The target is odorant-binding protein 43 from Bradysia.

Target sequence: MKHCLVVLCWIAAVLADEWTVKHSSDLKLARSKCATTLNVPDDAFSNYQQRIFSDSDPLAKAYIGCVFKELGVFGDNGFYVDRVVSQFVTEPADAARLEKCSEKIDTDTSDDIWAFRAFRCFTKVNEPEFYMQLDMTD

Starting binder, a nanobody (both chains are numbered sequentially): EVQLVESGGGLVQPGGSLRLSCVGSGRTSSITGTGWYRQAPGQEPEFLARIYGFGLIVYADSVKGRFTISRDLAKSTVYLQMDYLKPEDTAVYYCNAYIKGSTERAWGQGTQVTVSS

Backbone model:
Amino acid sequence: MKHCLVVLCWIAAVLADEWTVKHSSDLKLARSKCATTLNVPDDAFSNYQQRIFSDSDPLAKAYIGCVFKELGVFGDNGFYVDRVVSQFVTEPADAARLEKCSEKIDTDTSDDIWAFRAFRCFTKVNEPEFYMQLDMTD
Amino acid sequence: EVQLVESGGGLVQPGGSLRLSCVGSGRTSSITGTGWYRQAPGQEPEFLARIYGFGLIVYADSVKGRFTISRDLAKSTVYLQMDYLKPEDTAVYYCNAYIKGSTERAWGQGTQVTVSS
């Protein structure tokens, strides 16, 4: 961990400045880490793994916010919108919508509320309970 | 820090063409996507087109087929070729850029385009 780690830490720090598109293994790790960090109960986590989320569940909002932060698309001052587009676009027409979904609006009174509203917008879901599949390749 | 400067605006007759330039300076390698917007007096800004560093090009429906975005990386310049211009294209045209590692965009000062006979 000593002098060799100094060189490796410097190289890792340089590489960590370069965000890259995330894959299904990255999402799996982010979900697990966020469930641990937020002490998500087993029954709630089972719903979240099945991508069932409720507008009335503040833990679901915190969980999605955490996952977006772990994927590197949400930061201290909101979305990295270029990352959102590169991560989630499937058709060119989606790009403008994804950008608009990412913008903060007056009802985004916390990062969790903002992230969750954007999440619903990204998936085009208007129901109180919904599930989303992020199309992430291995 | 990235600075953007628009140019190429001016007066043109209906049916004419203009090419706008968005010249970047400073840390231009940090730009991940450059886009064009326009704003007429009393109106909200309108998205027109964007070219992303990863290759995606996007157009608003209102200008698709008439406007073409392109870039010259060696000159740190993004162009908006505007053909078949109409009086309703009259506006101030702005470019902006997404910046690597930033949640905020860099904006230019704008260039006036006036389409009138």
């Amino acid at each position: 961990m000593k002098h060799c780690l100094v060189v490796l830490c410097w190289i890792a720090a340089v590489l960590a400045d370069e965000w890259t598109v995330k894959h299904s293994s990255d999402l799996k790790l982010a979900r697990s880490k966020c469930a641990t960090t937020l002490n998500v109960p087993d029954d709630a986590f089972s719903n979240y793994q099945q991508r069932i989320f409720s507008d009335s569940d503040p833990l679901a909002k915190a969980y999605i916010g955490c996952v977006f932060k772990e994927l590197g698309v949400f930061g201290d001052n909101g979305f990295y919108v270029d990352r959102v587009v590169s991560q989630f676009v499937t058709e060119p027409a989606d790009a403008a919508r994804l950008e608009k979904c990412s913008e903060k609006i007056d009802t985004d009174t916390s990062d969790d509320i903002w992230a969750f509203r954007a999440f619903r917008c990204f998936t085009k879901v208007n129901e109180p309970e919904f599930y989303m599949q992020l199309d992430m390749t291995d | 820090e990235v600075q953007l400067v628009e140019s190429g605006g001016g007066l043109v007759q209906p049916g004419g063409s203009l090419r706008l330039s968005c010249v970047g300076s400073g840390r231009t390698s940090s730009i991940t996507g450059t886009g064009w917007y326009r704003q007429a007096p009393g109106q909200e800004p309108e998205f027109l087109a964007r070219i992303y560093g990863f290759g995606l090009i996007v157009y608003a429906d209102s200008v698709k087929g008439r406007f073409t975005i392109s870039r010259d990386l060696a000159k740190s310049t993004v162009y908006l070729q505007m053909d078949y211009l109409k009086p309703e294209d009259t506006a101030v045209y702005y470019c902006n850029a997404y910046i690597k590692g930033s949640t905020e965009r860099a904006w230019g000062q704008g260039t006036q385009v006036t389409v009138s006979s």

Nothing here is measured in a lab: every structure and every outcome is a computer prediction.

## Variant 1

Q: What do I57V and T103N do to complex formation?

A: Complex formation is predicted to be disfavoured, so the starting design remains the reference. In CDR3, T103 rests against target N77, F79 and Y80. Asparagine keeps Y80 and trades the others for a hydrogen bond to the target's G78 backbone. In CDR2, the shorter V57 loses a faint touch on target P92. Either change could carry the cost.

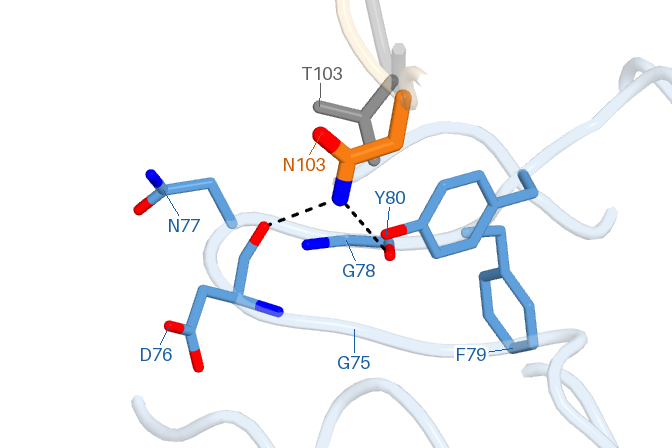
T103N near target N77, G78, F79 and Y80, with the old side chain gray, the new one orange and target residues blue. Throughout, dashed lines are the polar contacts of just the one model drawn; some don't hold up in repeat predictions, and the text doesn't count them.

## Variant 2

Q: Will L56F and T103W let the binder engage the target more strongly?

A: No, far less strongly, the prediction says. In the reference, CDR2's L56 makes hydrophobic contact with target V89 and P92, while T103 lies along the target's N77–Y80 loop. Both replacements are bulky aromatics and may crowd these sites, but no reliable complex emerges to show it.

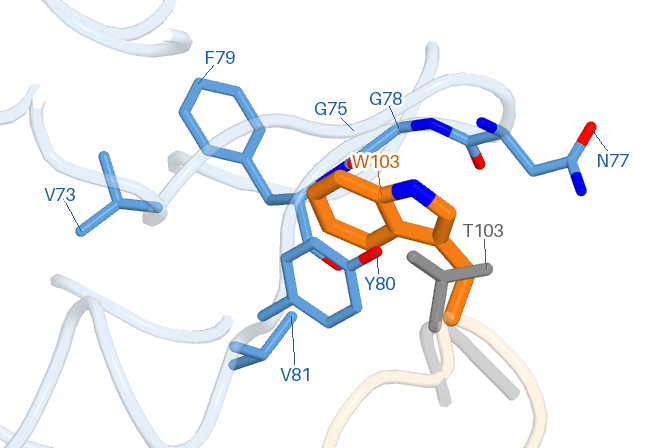
T103W laid onto the reference pose, near target N77, F79 and Y80.

## Variant 3

Q: Is the variant with V58P and T103N worse at binding than the reference?

A: No, it's predicted to be better, and it becomes the reference. In CDR2, proline keeps valine's contact with target A95. N103 gives up target F79, keeps N77 and Y80, and hydrogen bonds to the G78 backbone. Binder Y52 also gains contact with target D82.

T103N appeared in the weaker variant 1 too, so its hydrogen bond alone doesn't guarantee a gain. Proline restricts the backbone and may help hold CDR2 in a useful shape.

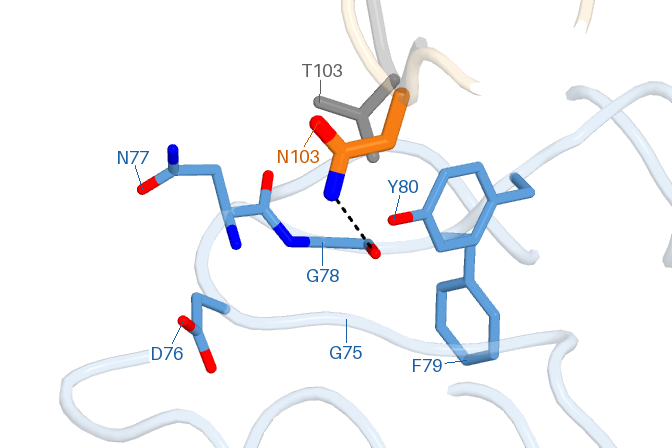
T103N beside target N77, G78 and Y80.

## Variant 4

Q: How does binding shift, if at all, with T32R and Y98K?

A: Predicted binding shifts sharply downward, leaving no dependable pose. CDR1's T32 hydrogen bonds to target D82. CDR3's Y98 lies against target V81, D82 and E99, and hydrogen bonds to E99. Positive charges might seem suited to those acids, but long, flexible side chains probably can't replace a compact hydroxyl and a flat ring.

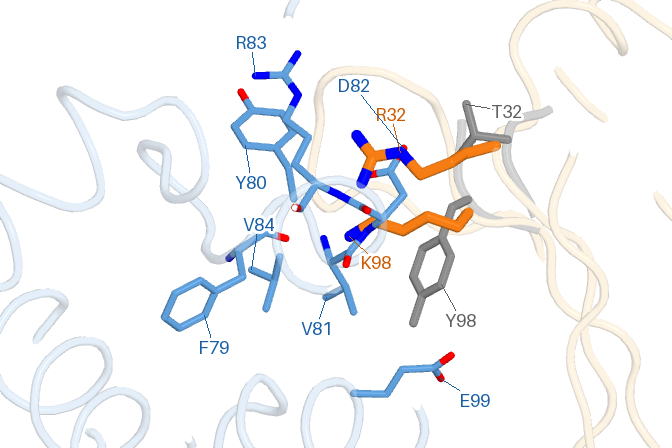
Y98K and T32R laid onto the reference pose, near target V81, D82 and E99.

## Variant 5

Q: Is the interaction likely to be reinforced by Y52N and N103K?

A: No, it's likely to be badly undermined, and the binder's placement becomes uncertain. CDR2's Y52 contacts target D82 and V85 while hydrogen bonding to E99, a span asparagine is probably too short to cover. Lysine at 103 also removes the amide that suits the target's G78 backbone.

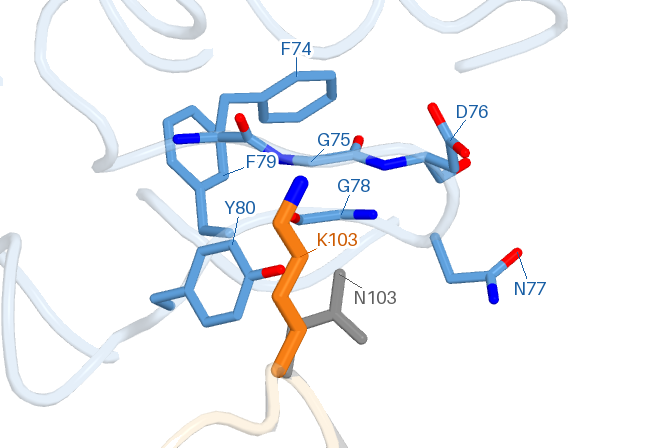
N103K laid onto the reference pose, near target N77, G78 and Y80.

## Variant 6

Q: What is the outcome of L56F and E104K for complex formation?

A: It's predicted to be strongly disfavoured, with no trustworthy arrangement of the two proteins. CDR3's E104 has no lasting target contact to lose, whereas L56 sits against target V89 and P92. Suspicion falls on phenylalanine, which also featured in variant 2, though the charge reversal could matter.

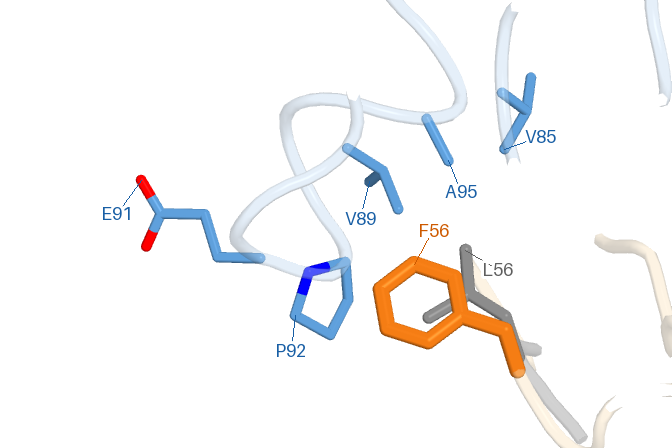
L56F near target V89, P92 and A95.

## Variant 7

Q: Will F54Y and P58V make the binder engage more strongly?

A: No, engagement is modelled as much weaker, and the pose is unresolved. CDR2's F54 lies against target V85 and S86, where tyrosine's extra hydroxyl may lack room or a partner. P58V restores the starting residue beside target A95. Valine is compatible with a complex in the starting design, which makes tyrosine the likelier source of so large a drop.

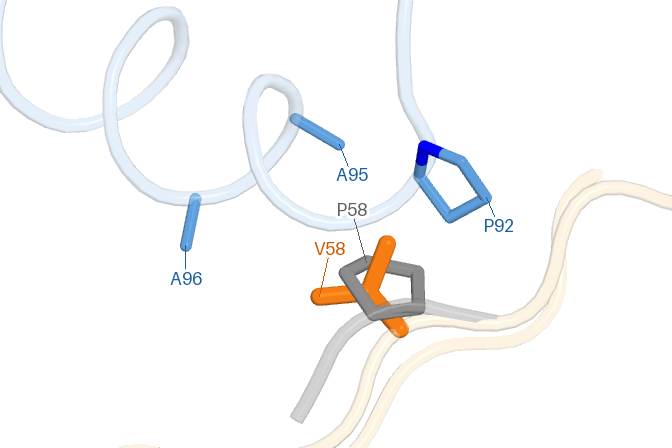
P58V near target P92, A95 and A96.

## Variant 8

Q: Does the variant with E104R and R105A bind worse than the reference?

A: No, it's predicted to bind better, and both changes join the reference. Neither CDR3 position holds a stable target contact before or after. Neighbouring N103, however, adds a hydrogen bond to the target's D76 backbone and loses its contact with N77.

Direct contacts at the changed positions don't explain the gain. The loop may settle differently, or moving the positive charge and removing an acid may suit this acidic target surface.

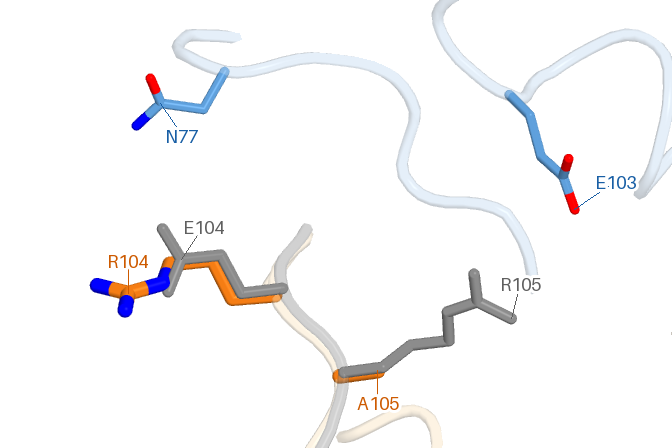
E104R and R105A, with target N77 and E103.

## Variant 9

Q: Which way, if any, does binding move with F54Y and N103D?

A: It moves steeply downward in the prediction, and no convincing complex forms. N103 hydrogen bonds to the backbone of target D76 and G78. Aspartate has nearly the same shape, but lacks the amide's hydrogen bond donor and brings negative charge near target D76. F54Y, beside target V85 and S86, is already suspect from variant 7, so the blame can't be divided.

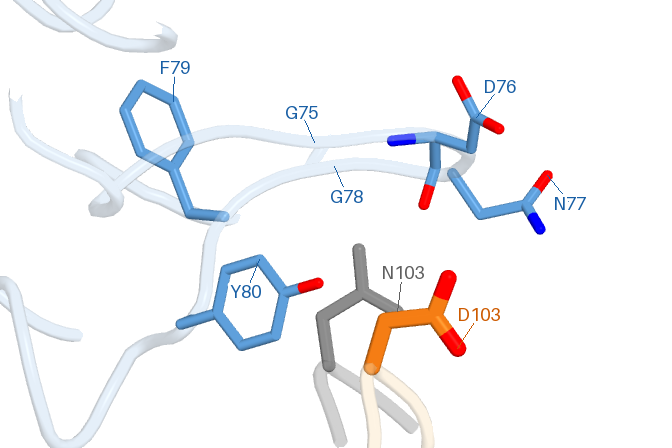
N103D laid onto the reference pose, near target D76, G78 and Y80.

## Variant 10

Q: Are S102D and N103M likely to reinforce the interaction?

A: No, they're likely to undermine it severely, leaving the binding mode undefined. CDR3's S102 only grazes target Y80, and aspartate adds negative charge near an already acidic surface. Methionine at 103 could lean against target Y80, but can't reproduce asparagine's hydrogen bonds to the loop backbone.

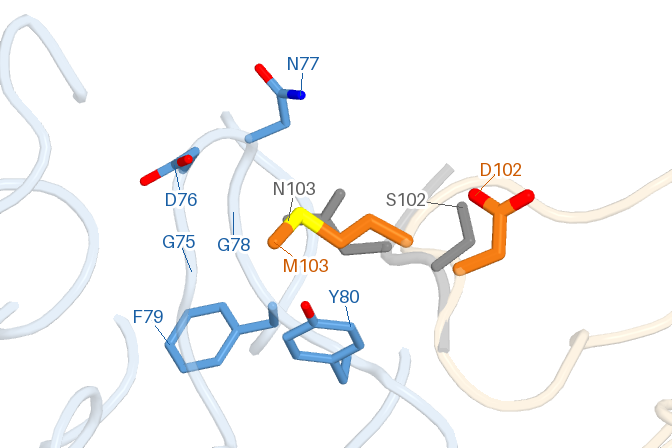
N103M and S102D near target D76, G78 and Y80.

## Variant 11

Q: How do L56F and I99V affect complex formation?

A: It's predicted to be heavily disfavoured, and the model can't place the binder reliably. I99V is a small trim at a CDR3 position that just brushes target D82. L56 now contacts target V89, P92 and A95, and a rigid ring may fit that patch less well than branched leucine. L56F is again the likelier culprit.

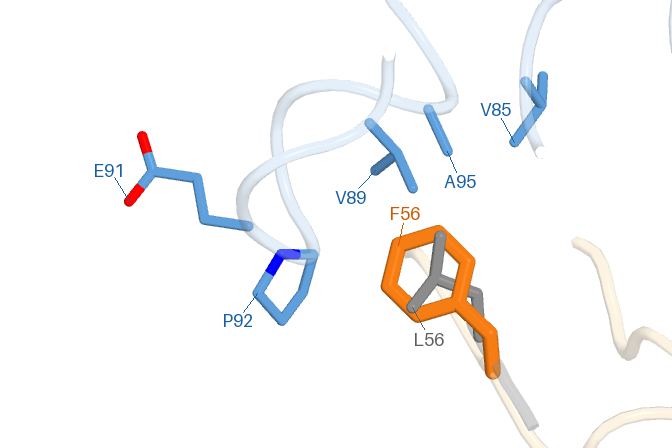
L56F beside target V89, P92 and A95.

## Variant 12

Q: Will the binder engage more strongly with F54W and P58K?

A: No, far less strongly in the model, which finds no settled pose. Tryptophan enlarges the ring next to target V85 and S86. Lysine replaces compact proline with a long, charged side chain beside nonpolar target A95. Either could crowd CDR2's contact with the target.

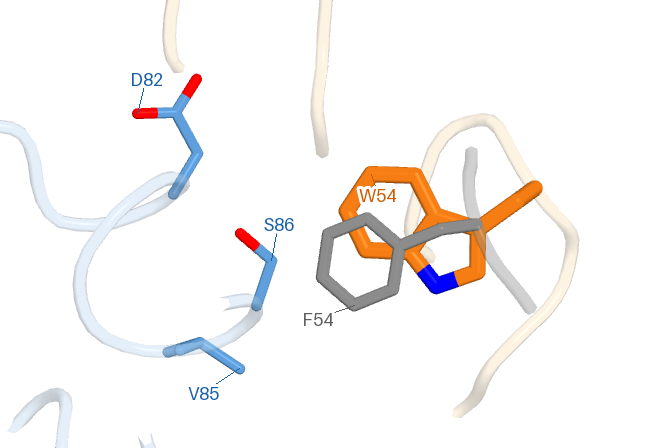
F54W laid onto the reference pose, near target D82, V85 and S86.

## Variant 13

Q: Is the variant with Y52I and N103E a worse binder than the reference?

A: Yes, it's predicted to be much worse, with no credible complex. Isoleucine keeps position 52 hydrophobic, but loses the ring against target D82 and V85 and the hydroxyl bonded to E99. Glutamate at 103, like aspartate, can't normally donate a hydrogen bond to the target's backbone.

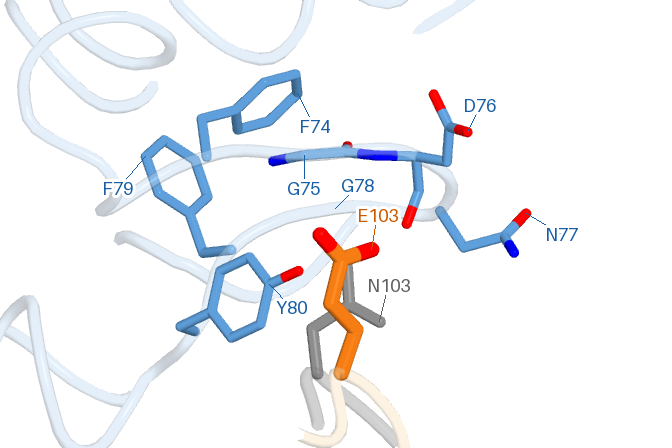
N103E laid onto the reference pose, near target D76, G78 and Y80.

## Variant 14

Q: Does binding shift with R50K and G101E?

A: Yes, predicted binding falls a long way, and the pose becomes unreliable. CDR2's R50 forms a salt bridge with target E99. Lysine keeps the charge, but has less reach and lacks arginine's broad hydrogen bonding head. CDR3's G101 lightly touches target Y80 and R83, and glutamate adds bulk where the loop may need glycine's flexibility.

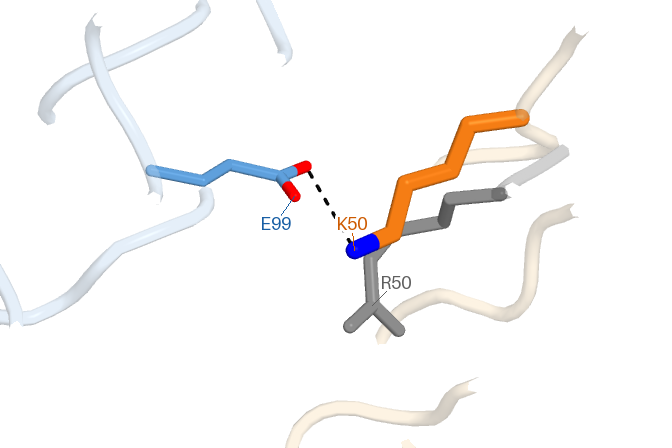
R50K beside target E99.

## Variant 15

Q: Is the interaction likely to be reinforced by P58V and N103T?

A: No, it's likely to be undermined. These changes undo variant 3. V58 still touches target A95. T103 contacts the target from N77 through Y80 and hydrogen bonds to the N77 backbone instead of D76 and G78. Binder Y52 loses its contact with target D82.

This supports proline and asparagine as a pair, without separating their contributions. Threonine's wider spread of contacts isn't enough to make the design better.

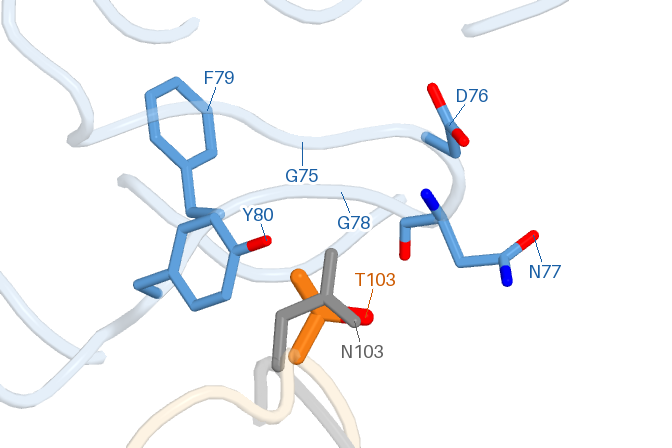
N103T along target N77, G78, F79 and Y80.

## Variant 16

Q: What happens to complex formation with P58K and S102Q?

A: It's predicted to be strongly disfavoured, and the binder has no clear position. Glutamine lengthens a side chain that only skims target Y80. P58K repeats a change from variant 12, which suggests that the spot beside target A95 prefers something small and nonpolar.

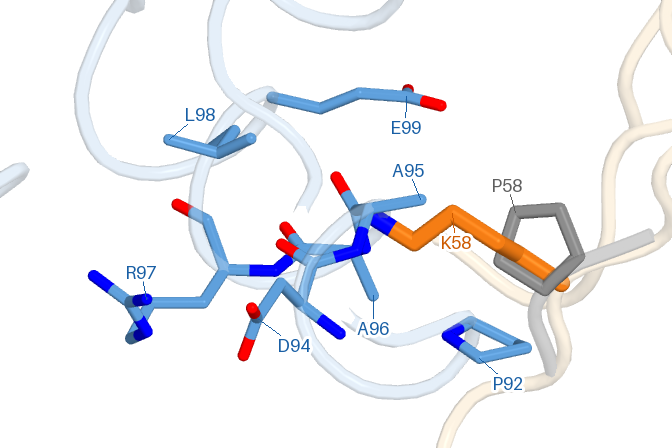
P58K laid onto the reference pose, near target P92, A95 and A96.

## Variant 17

Q: Will F54N and K100R let the binder engage more strongly?

A: Yes, more strongly by the prediction, and this variant becomes the reference. N54 gives up phenylalanine's contacts with target V85 and S86. In CDR3, K100 faintly touches target E18, while arginine brushes both E18 and D82. Binder N103 regains contact with target N77 and loses its hydrogen bond to D76.

The ring at 54 is evidently dispensable here. Relieved crowding would fit the poor showing of tyrosine and tryptophan, and arginine may suit the nearby acids, but neither change is tested alone.

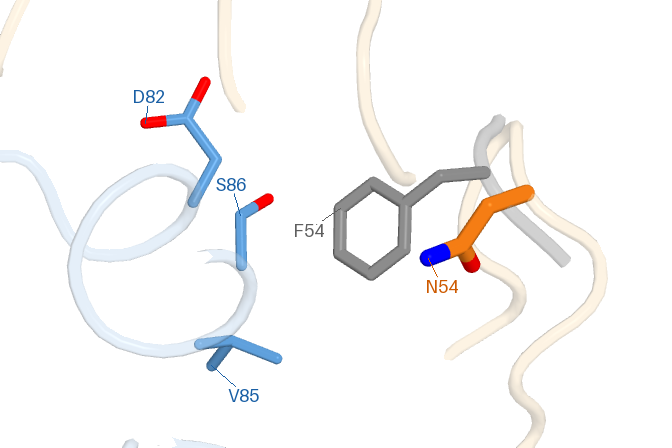
F54N near target D82, V85 and S86.

## Variant 18

Q: Is the variant with L56F and R104Y worse at binding than the reference?

A: Yes, it's predicted to be far worse, with no well-defined complex. R104 makes only glancing contact with target N77, though tyrosine does remove its charge. L56F again alters the contact with target V89, P92 and A95. It accompanies a large drop whatever its partner, which points to a poor fit for phenylalanine.

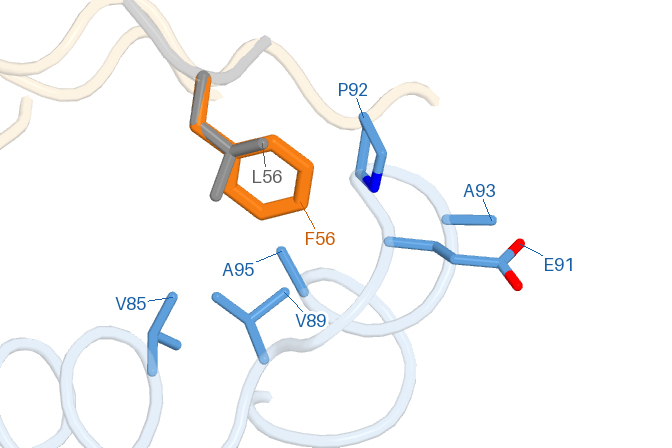
L56F laid onto the reference pose, near target V89, P92 and A95.

## What the predictions favour

The best design overall is variant 17, carrying F54N, V58P, K100R, T103N, E104R and R105A. It is predicted to bind far better than the start, and its interface is modelled with confidence.

Final sequence: EVQLVESGGGLVQPGGSLRLSCVGSGRTSSITGTGWYRQAPGQEPEFLARIYGNGLIPYADSVKGRFTISRDLAKSTVYLQMDYLKPEDTAVYYCNAYIRGSNRAAWGQGTQVTVSS

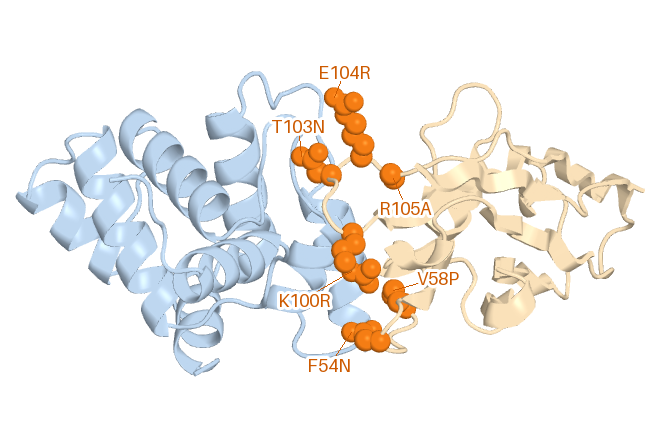
The final complex, with the target pale blue, the binder pale orange and side chains that differ from the start as orange spheres.

The predictions favour a binder built around target D82 and E99. Binder T32 offers D82 a hydroxyl, R50 forms a salt bridge with E99, and framework F47 rests against that same glutamate. Binder Y52 and Y98 hydrogen bond to E99 while covering target D82 and, respectively, V85 and V81.

On one side, target V89, P92, A95 and A96 suit modest nonpolar side chains, namely the binder's L56 and P58. On the other, the target's loop around G78 suits a small, neutral hydrogen bond donor at binder position 103, ideally asparagine paired with P58. At the edges, the favoured combinations are N54 with R100, and R104 with A105.

Since changes always come in pairs, what to avoid is an inference. The predictions argue against phenylalanine at binder position 56, tyrosine or tryptophan at 54, lysine at 58, bulky or charged residues at 103, and new acids at 101 or 102. Above all, they favour keeping the binder's T32, R50, Y52 and Y98, since every variant that replaces one of them fares far worse.